Student: The target is a DNA-binding NtrC family response regulator from Acidobacteriaceae, possibly just one domain of it: MPEMIKTGLLLVDDDDDLRETLRLILEHGGFEVLSAGNVNDALKLIGANIFDVLVSDLHVPNDGDGLTVVSGVRHSNPKAVTVIFSAHPEMKAAAAAILAQTDEVFVSHRPS

The starting design is a 64-residue minibinder: SLEEEAVEYAEELKEMAKEFVKLKVKLEKGEGDEEEIRRELDELEEEMEIVLKAFMEVVKEARQ

Computed backbone of the complex, before any changes:
């Protein structure tokens, strides 16, 4: 079982300059940060690491990609603190409502 | 809730980081008053440190 001396944080944002600035800030605060610019790279990191915190944009780069990352992190670590940013304040309430539902069991469709 | 507090602090950090990047770009382009911009960057770093500490504390409590 990998042990992180520091709190492991996954940062996901498709803005390279902003993402690097946030990464440096968060590392200065004591997090061990890995970052990704898109959902596919984020999922690769989730497959190789266990994260305690997720900070992600909702659009990475497409609407809803951030929720895919949340699902991946929570599946890997159900105790993870997950934070989703919205670039559009009007979508903030919708993102919060969706996050409240991410703990629901995905129901697979059985062939019948 | 702790997750709502974490979101609020993280959003503040993101907005401050956006402003930080904007000011850094202005310095690189030679736009505006360089001394004033550097002062604004120093103040912003101090504000980000405060919010960062609050964020870390909320995350620590949430992970308990």

Where do they meet?

Tutor: The site includes a helical stretch of the target, with Leu18, Thr21, Leu22, Ile25 and Leu26, along with Phe31 and Phe85. The binder lays two helices against it. On the first, Lys14 forms salt bridges with the target's Asp13 and Asp57. On the second, Met48, Leu52, Phe55 and Met56 make mostly nonpolar contacts, and Arg63 pairs with the target's Asp52. All structures and outcomes here are computed, not measured. Each mutant is compared with the parent, the best design up to that point.

Student: What happens when the binder's lysine 14 goes to aspartate?

Tutor: The mutant ranks worse, with no reliable pose. Besides pairing with the target's Asp13 and Asp57, the lysine lies against its Leu18 and Phe85. Aspartate is short and negative, so it probably loses that packing and repels the acids.

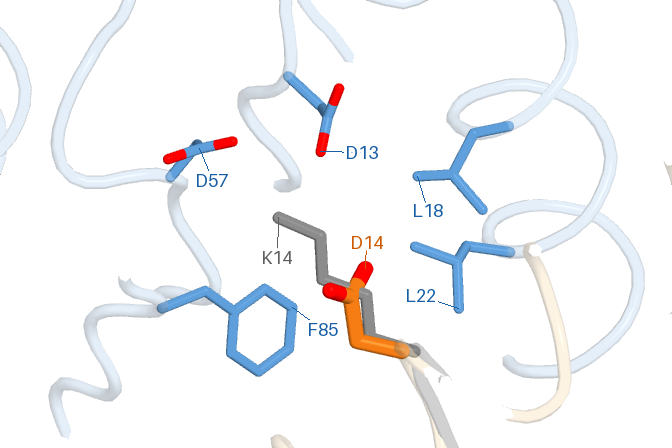
Lysine 14 to aspartate, overlaid on the parent's pose near target Asp13 and Asp57, with the old side chain gray, the new one orange and target residues blue. Here and below, any dashes link polar atoms that lie close in one sampled model; some don't hold up in repeat predictions, and the text doesn't count them.

Student: And leucine 52 to phenylalanine?

Tutor: It is predicted to bind worse, and its placement is uncertain. The leucine fits against the target's Ile25, Leu26 and Gly29. Phenylalanine is also hydrophobic, but its rigid ring may be too large where the helices come so close.

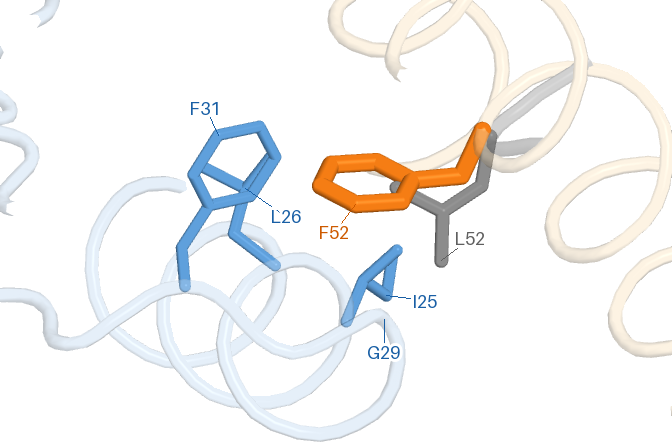
Leucine 52 to phenylalanine, overlaid on the parent's pose near target Ile25, Leu26 and Gly29.

Student: What about phenylalanine 55 to proline?

Tutor: That ranks worse and yields no dependable complex. The substitution removes a ring that rests on the target's Phe31. Proline also lacks a backbone hydrogen-bond donor, so it could distort the binder's second helix.

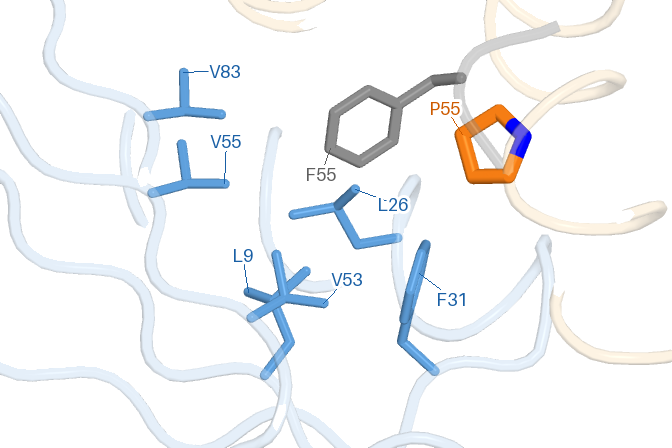
Phenylalanine 55 to proline, overlaid on the parent's pose near target Leu26 and Phe31.

Student: Valine 59 to phenylalanine?

Tutor: Predicted binding is worse, and the pose is unresolved. The valine only grazes the target's Val53 and Val81, but a light contact need not mean there is room for an aromatic ring.

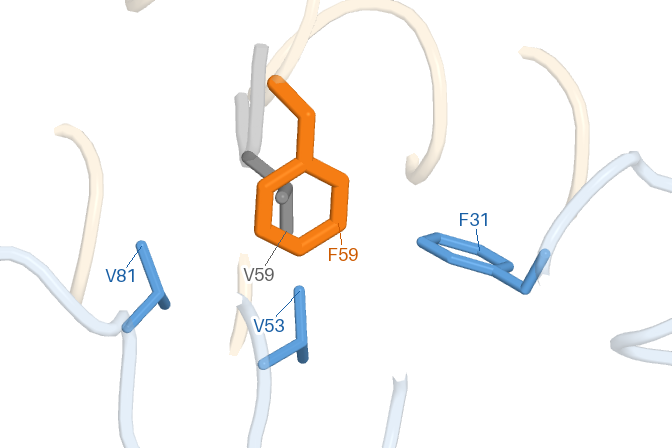
Valine 59 to phenylalanine, with target Phe31, Val53 and Val81.

Student: How does arginine 63 to leucine fare?

Tutor: It ranks better and becomes the parent. Arginine has a salt bridge to the target's Asp52 and a hydrogen bond to its Thr7. Leucine gives up both, stays against Asp52 and reaches the target's Val81. Elsewhere, binder Val59 gains contact with target Phe31, binder Val7 meets target Ser108, and binder Glu49 hydrogen-bonds to target His28. Nonpolar packing and a small adjustment in seating seem to outweigh the lost polar bonds.

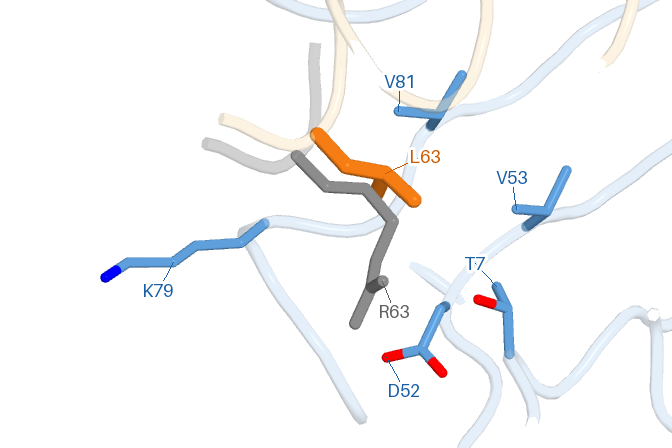
Arginine 63 to leucine, with target Thr7, Asp52 and Val81.

Student: What does lysine 14 to phenylalanine do?

Tutor: The mutant is predicted to bind worse. The ring keeps the target's Leu18 and Phe85 and adds its Leu22, but cannot pair with its aspartates. Binder Glu11 gains a salt bridge to target Lys92, while binder Glu3 and Val7 leave target Phe106, and Val7 also leaves Ser108. Extra hydrophobic contact apparently cannot replace the positive charge.

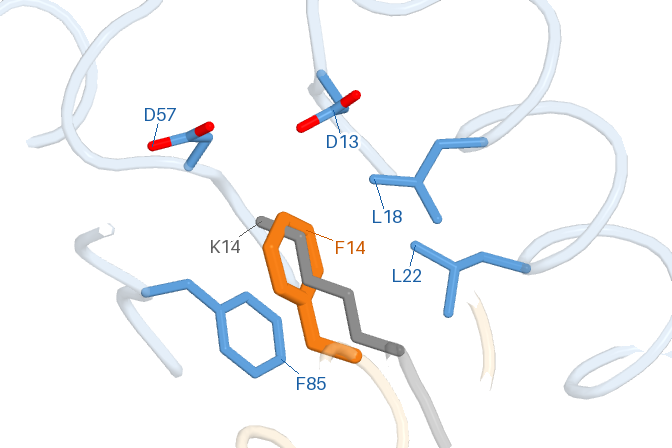
Lysine 14 to phenylalanine, with target Asp13, Leu22, Asp57 and Phe85.

Student: Suppose glutamate 3 goes to methionine and lysine 14 to alanine.

Tutor: The pair ranks far worse, with no trustworthy pose. In the parent, Glu3 touches the target's Phe106. Alanine at 14 has neither the charge nor the reach for the target's aspartates, which fits the other losses at that position, though methionine may share the blame.

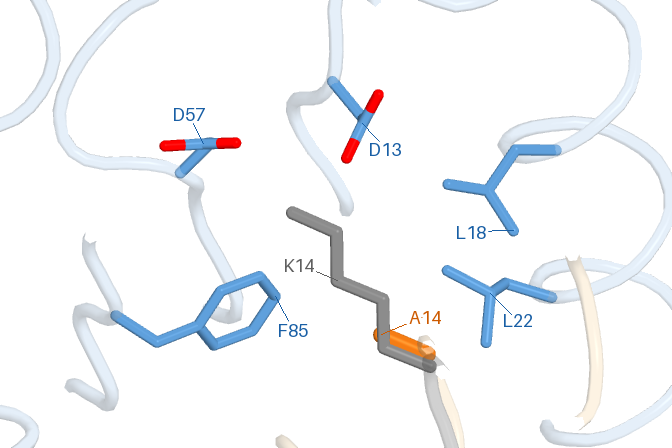
Lysine 14 to alanine, overlaid on the parent's pose near target Asp13, Asp57 and Phe85.

Student: And glutamate 3 to methionine with methionine 48 to tryptophan?

Tutor: Predicted binding is far worse, and the binder has no clear placement. Its Met48 lies on the target's Ile25, where tryptophan may be too bulky. But methionine at 3 appears in both of these pairs and never alone, so the effects cannot be separated.

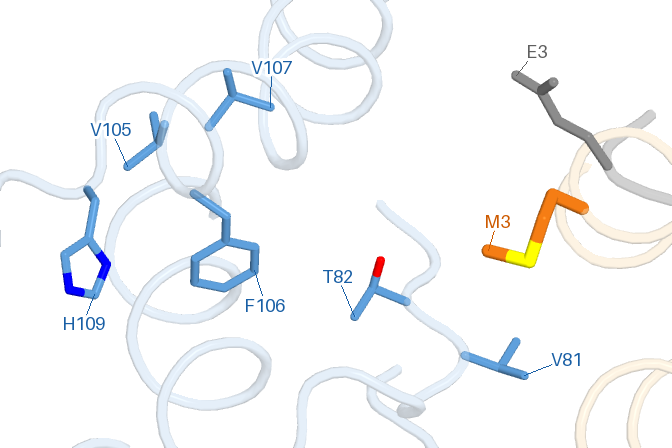
Glutamate 3 to methionine, with target Thr82, Phe106 and Val107.

Student: What about phenylalanine 55 to glutamate with methionine 56 to glutamine?

Tutor: This mutant ranks far worse and lacks a credible pose. The parent's Phe55 covers the target's Leu26 and Phe31, and its Met56 covers Gly29 and Phe31. Burying polar groups there would probably cost them their water with little in return, although neither substitution is isolated.

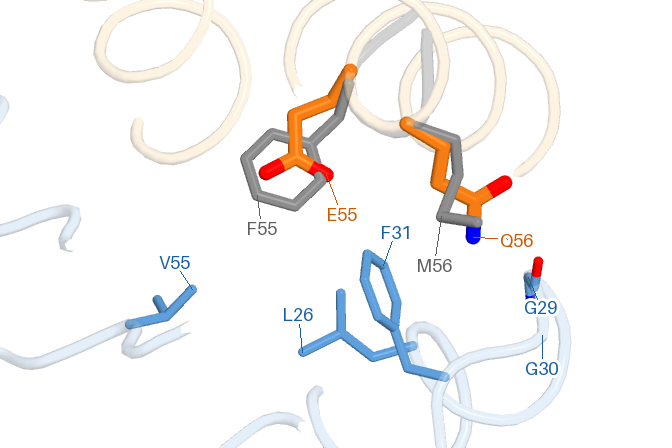
Phenylalanine 55 to glutamate and methionine 56 to glutamine, overlaid on the parent's pose near target Leu26, Gly29 and Phe31.

Student: Alanine 62 to glutamate, together with leucine 63 to lysine?

Tutor: Together they rank worse. Lysine restores a salt bridge to the target's Asp52 but loses its Val81, which the glutamate now contacts. Binder Phe55 also leaves target Leu26, and binder Val59 leaves target Phe31. Charge at this end may unsettle the nonpolar packing along the helix.

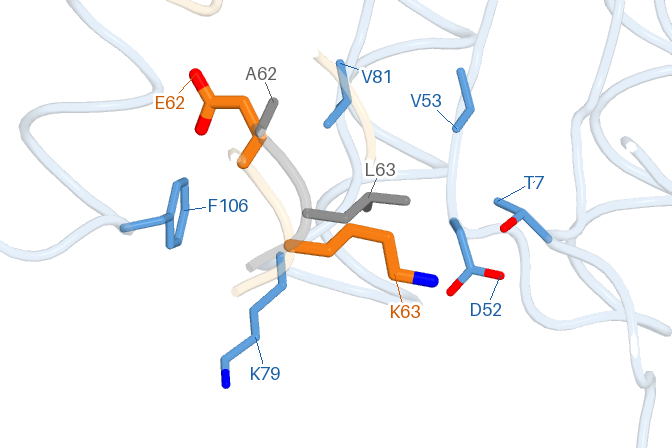
Alanine 62 to glutamate and leucine 63 to lysine, with target Asp52 and Val81.

Student: What comes of valine 7 to phenylalanine?

Tutor: It is predicted to bind worse, without a well-defined pose. The parent's valine sits against the target's Phe106, Val107 and Ser108, and a ring plausibly crowds them.

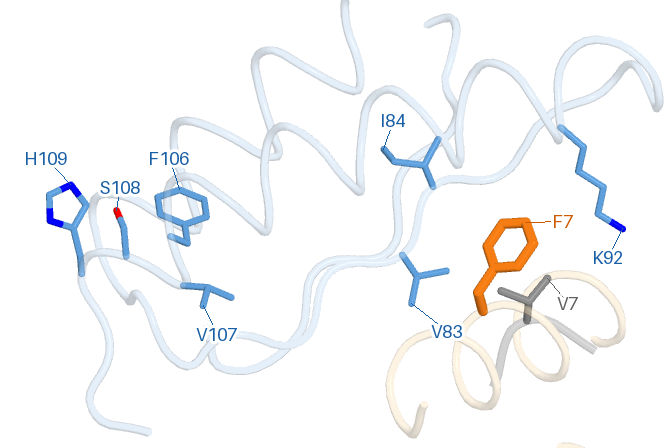
Valine 7 to phenylalanine, with target Phe106, Val107 and Ser108.

Student: And methionine 48 to isoleucine?

Tutor: This one ranks better and is the new parent. Both side chains lie on the target's Ile25, so the contacts do not explain the gain. Isoleucine is less flexible and may give up less freedom on binding.

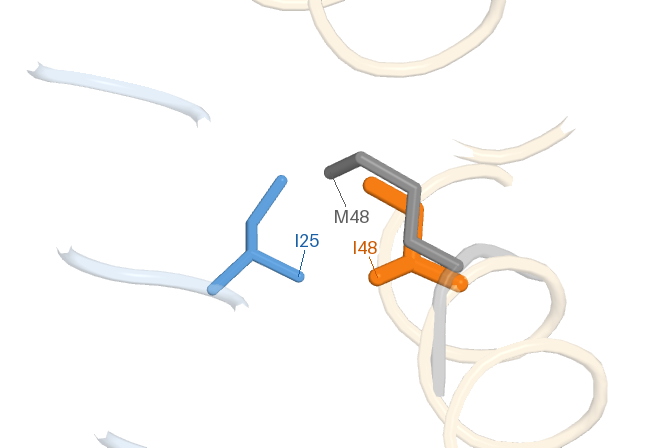
Methionine 48 to isoleucine, with target Ile25.

Student: How about alanine 62 to valine?

Tutor: It ranks far worse. Alanine just brushes the target's Val81, whereas valine presses against it, and binder Leu52 loses contact with target His28. The added bulk may shift the helix, but these changes hardly account for so large a drop.

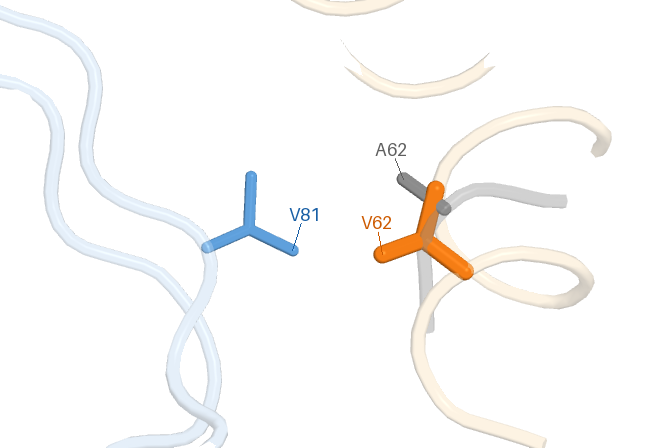
Alanine 62 to valine, with target Val81.

Student: Leucine 13 to alanine?

Tutor: The mutant is predicted to bind far worse, and no convincing pose emerges. The leucine makes only glancing contact with the target's Leu22, Ile25 and Leu26. It may fill space at the edge of that patch or brace the binder's helices, and alanine would do little of either.

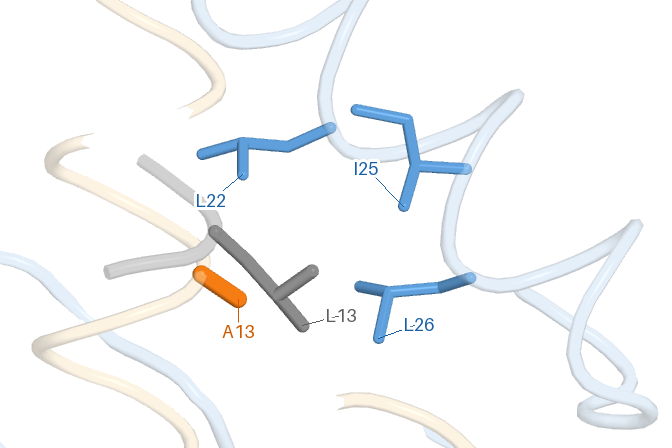
Leucine 13 to alanine, with target Leu22, Ile25 and Leu26.

Student: What about alanine 17 to valine?

Tutor: That ranks worse. Alanine contacts the target's Leu22, and valine adds its Leu18, Thr21 and Ile25. Binder Leu13 gains target Leu22, while binder Leu52 loses target His28. The wider contact could reflect crowding, with the branched side chain wedged against the target's helix.

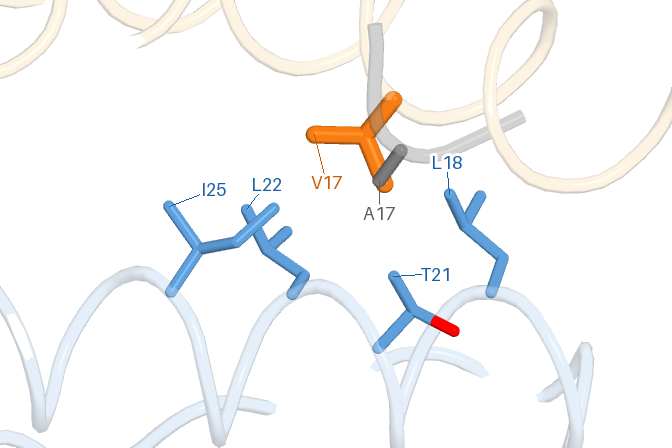
Alanine 17 to valine, with target Leu18, Thr21, Leu22 and Ile25.

Student: And leucine 52 to isoleucine with methionine 56 to alanine?

Tutor: The pair ranks far better and is carried forward as the parent. Isoleucine keeps the target's Ile25 and Gly29 and trades its His28 for Leu26. Alanine releases the target's Gly29 but still touches its Phe31, and binder Val59 now settles against target Val53. The second helix may be seating more snugly, but neither substitution can be credited alone.

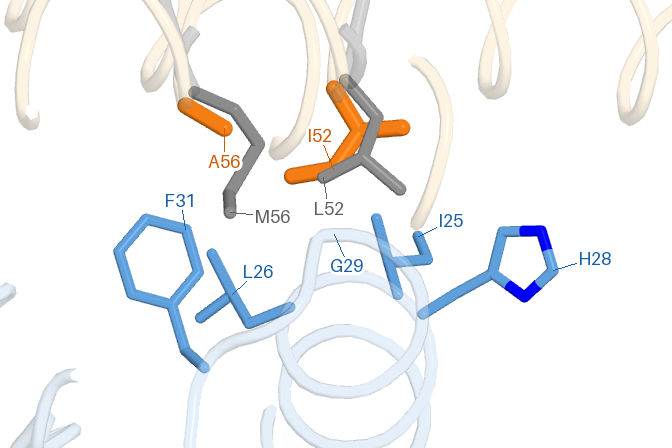
Leucine 52 to isoleucine and methionine 56 to alanine, with target Ile25, Leu26, Gly29 and Phe31.

Student: What happens with glutamate 11 to leucine and phenylalanine 20 to tyrosine?

Tutor: The mutant ranks about the same, so the parent stays. Leucine loses the salt bridge to the target's Lys92 and only skims that residue and Ser86. Tyrosine rests on the target's Thr21, as phenylalanine does. The bridge seems dispensable, unless the two effects cancel.

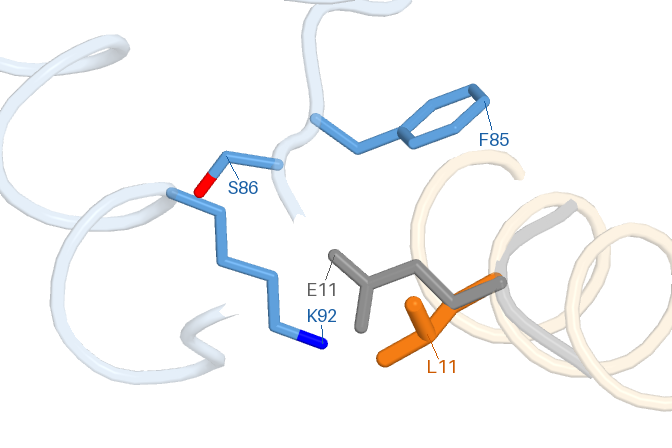
Glutamate 11 to leucine, with target Phe85, Ser86 and Lys92.

Student: Glutamate 3 to glutamine, with alanine 17 to glycine?

Tutor: Predicted binding is essentially unchanged, and the parent is kept. Glu3 has no steady partner in this parent, whereas glutamine hydrogen-bonds to the backbone of the target's Thr82. Glycine gives up alanine's packing on the target's Thr21 and Leu22, leaving only faint contacts. A gain may offset a loss, or both may matter little.

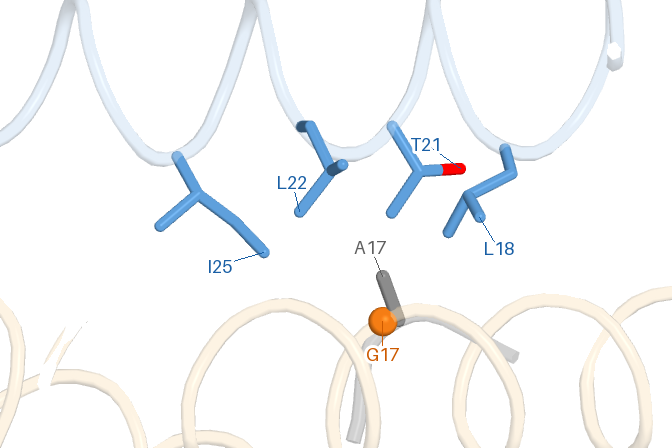
Alanine 17 to glycine, with target Leu18, Thr21, Leu22 and Ile25.

Student: And alanine 56 to valine?

Tutor: It is predicted to bind worse. Valine keeps the target's Phe31 and regains the contact with its Gly29 that methionine makes. With isoleucine at 52, the smaller side chain appears to fit better, perhaps by letting the helices approach closely. Valine also favors a helix less than alanine does.

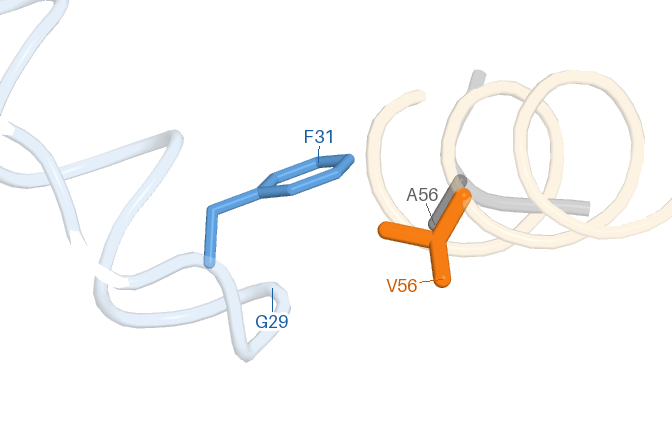
Alanine 56 to valine, with target Gly29 and Phe31.

Student: Which design is best overall?

Tutor: The one combining arginine 63 to leucine, methionine 48 to isoleucine, leucine 52 to isoleucine and methionine 56 to alanine. It ranks far better than the start, and its interface is predicted with confidence.

Its sequence is: SLEEEAVEYAEELKEMAKEFVKLKVKLEKGEGDEEEIRRELDELEEEIEIVIKAFAEVVKEALQ

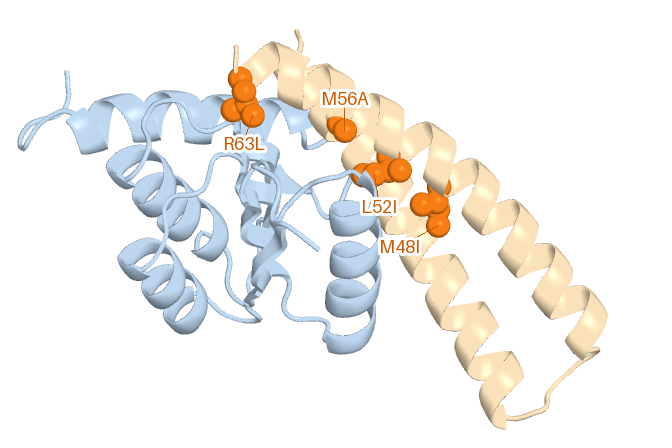
The whole final complex, with the target pale blue, the binder pale orange and the side chains that differ from the start as orange spheres.

Student: So what does this target want from a binder?

Tutor: The predictions favor a closely fitted nonpolar face on the binder's second helix. Ile48 and Ile52 cover the target's Ile25, with Ile52 extending to its Leu26 and Gly29. The binder's Phe55, Ala56 and Val59 gather around the target's Phe31, and its Leu63 reaches the target's Val81.

On the first helix, they favor lysine at 14, which in the final model pairs with the target's Asp57 and lies on its Leu18 and Phe85. They also favor leucine at 13, despite its light contact. Binder positions 17, 56 and 62 do best small.

The changes to avoid, by these predictions, are aromatic rings at binder positions 7, 52 and 59, proline at 55, polar residues at 55 and 56 together, and loss of the positive charge at 14. An added contact or salt bridge does not by itself improve predicted binding, and fit appears to count for more.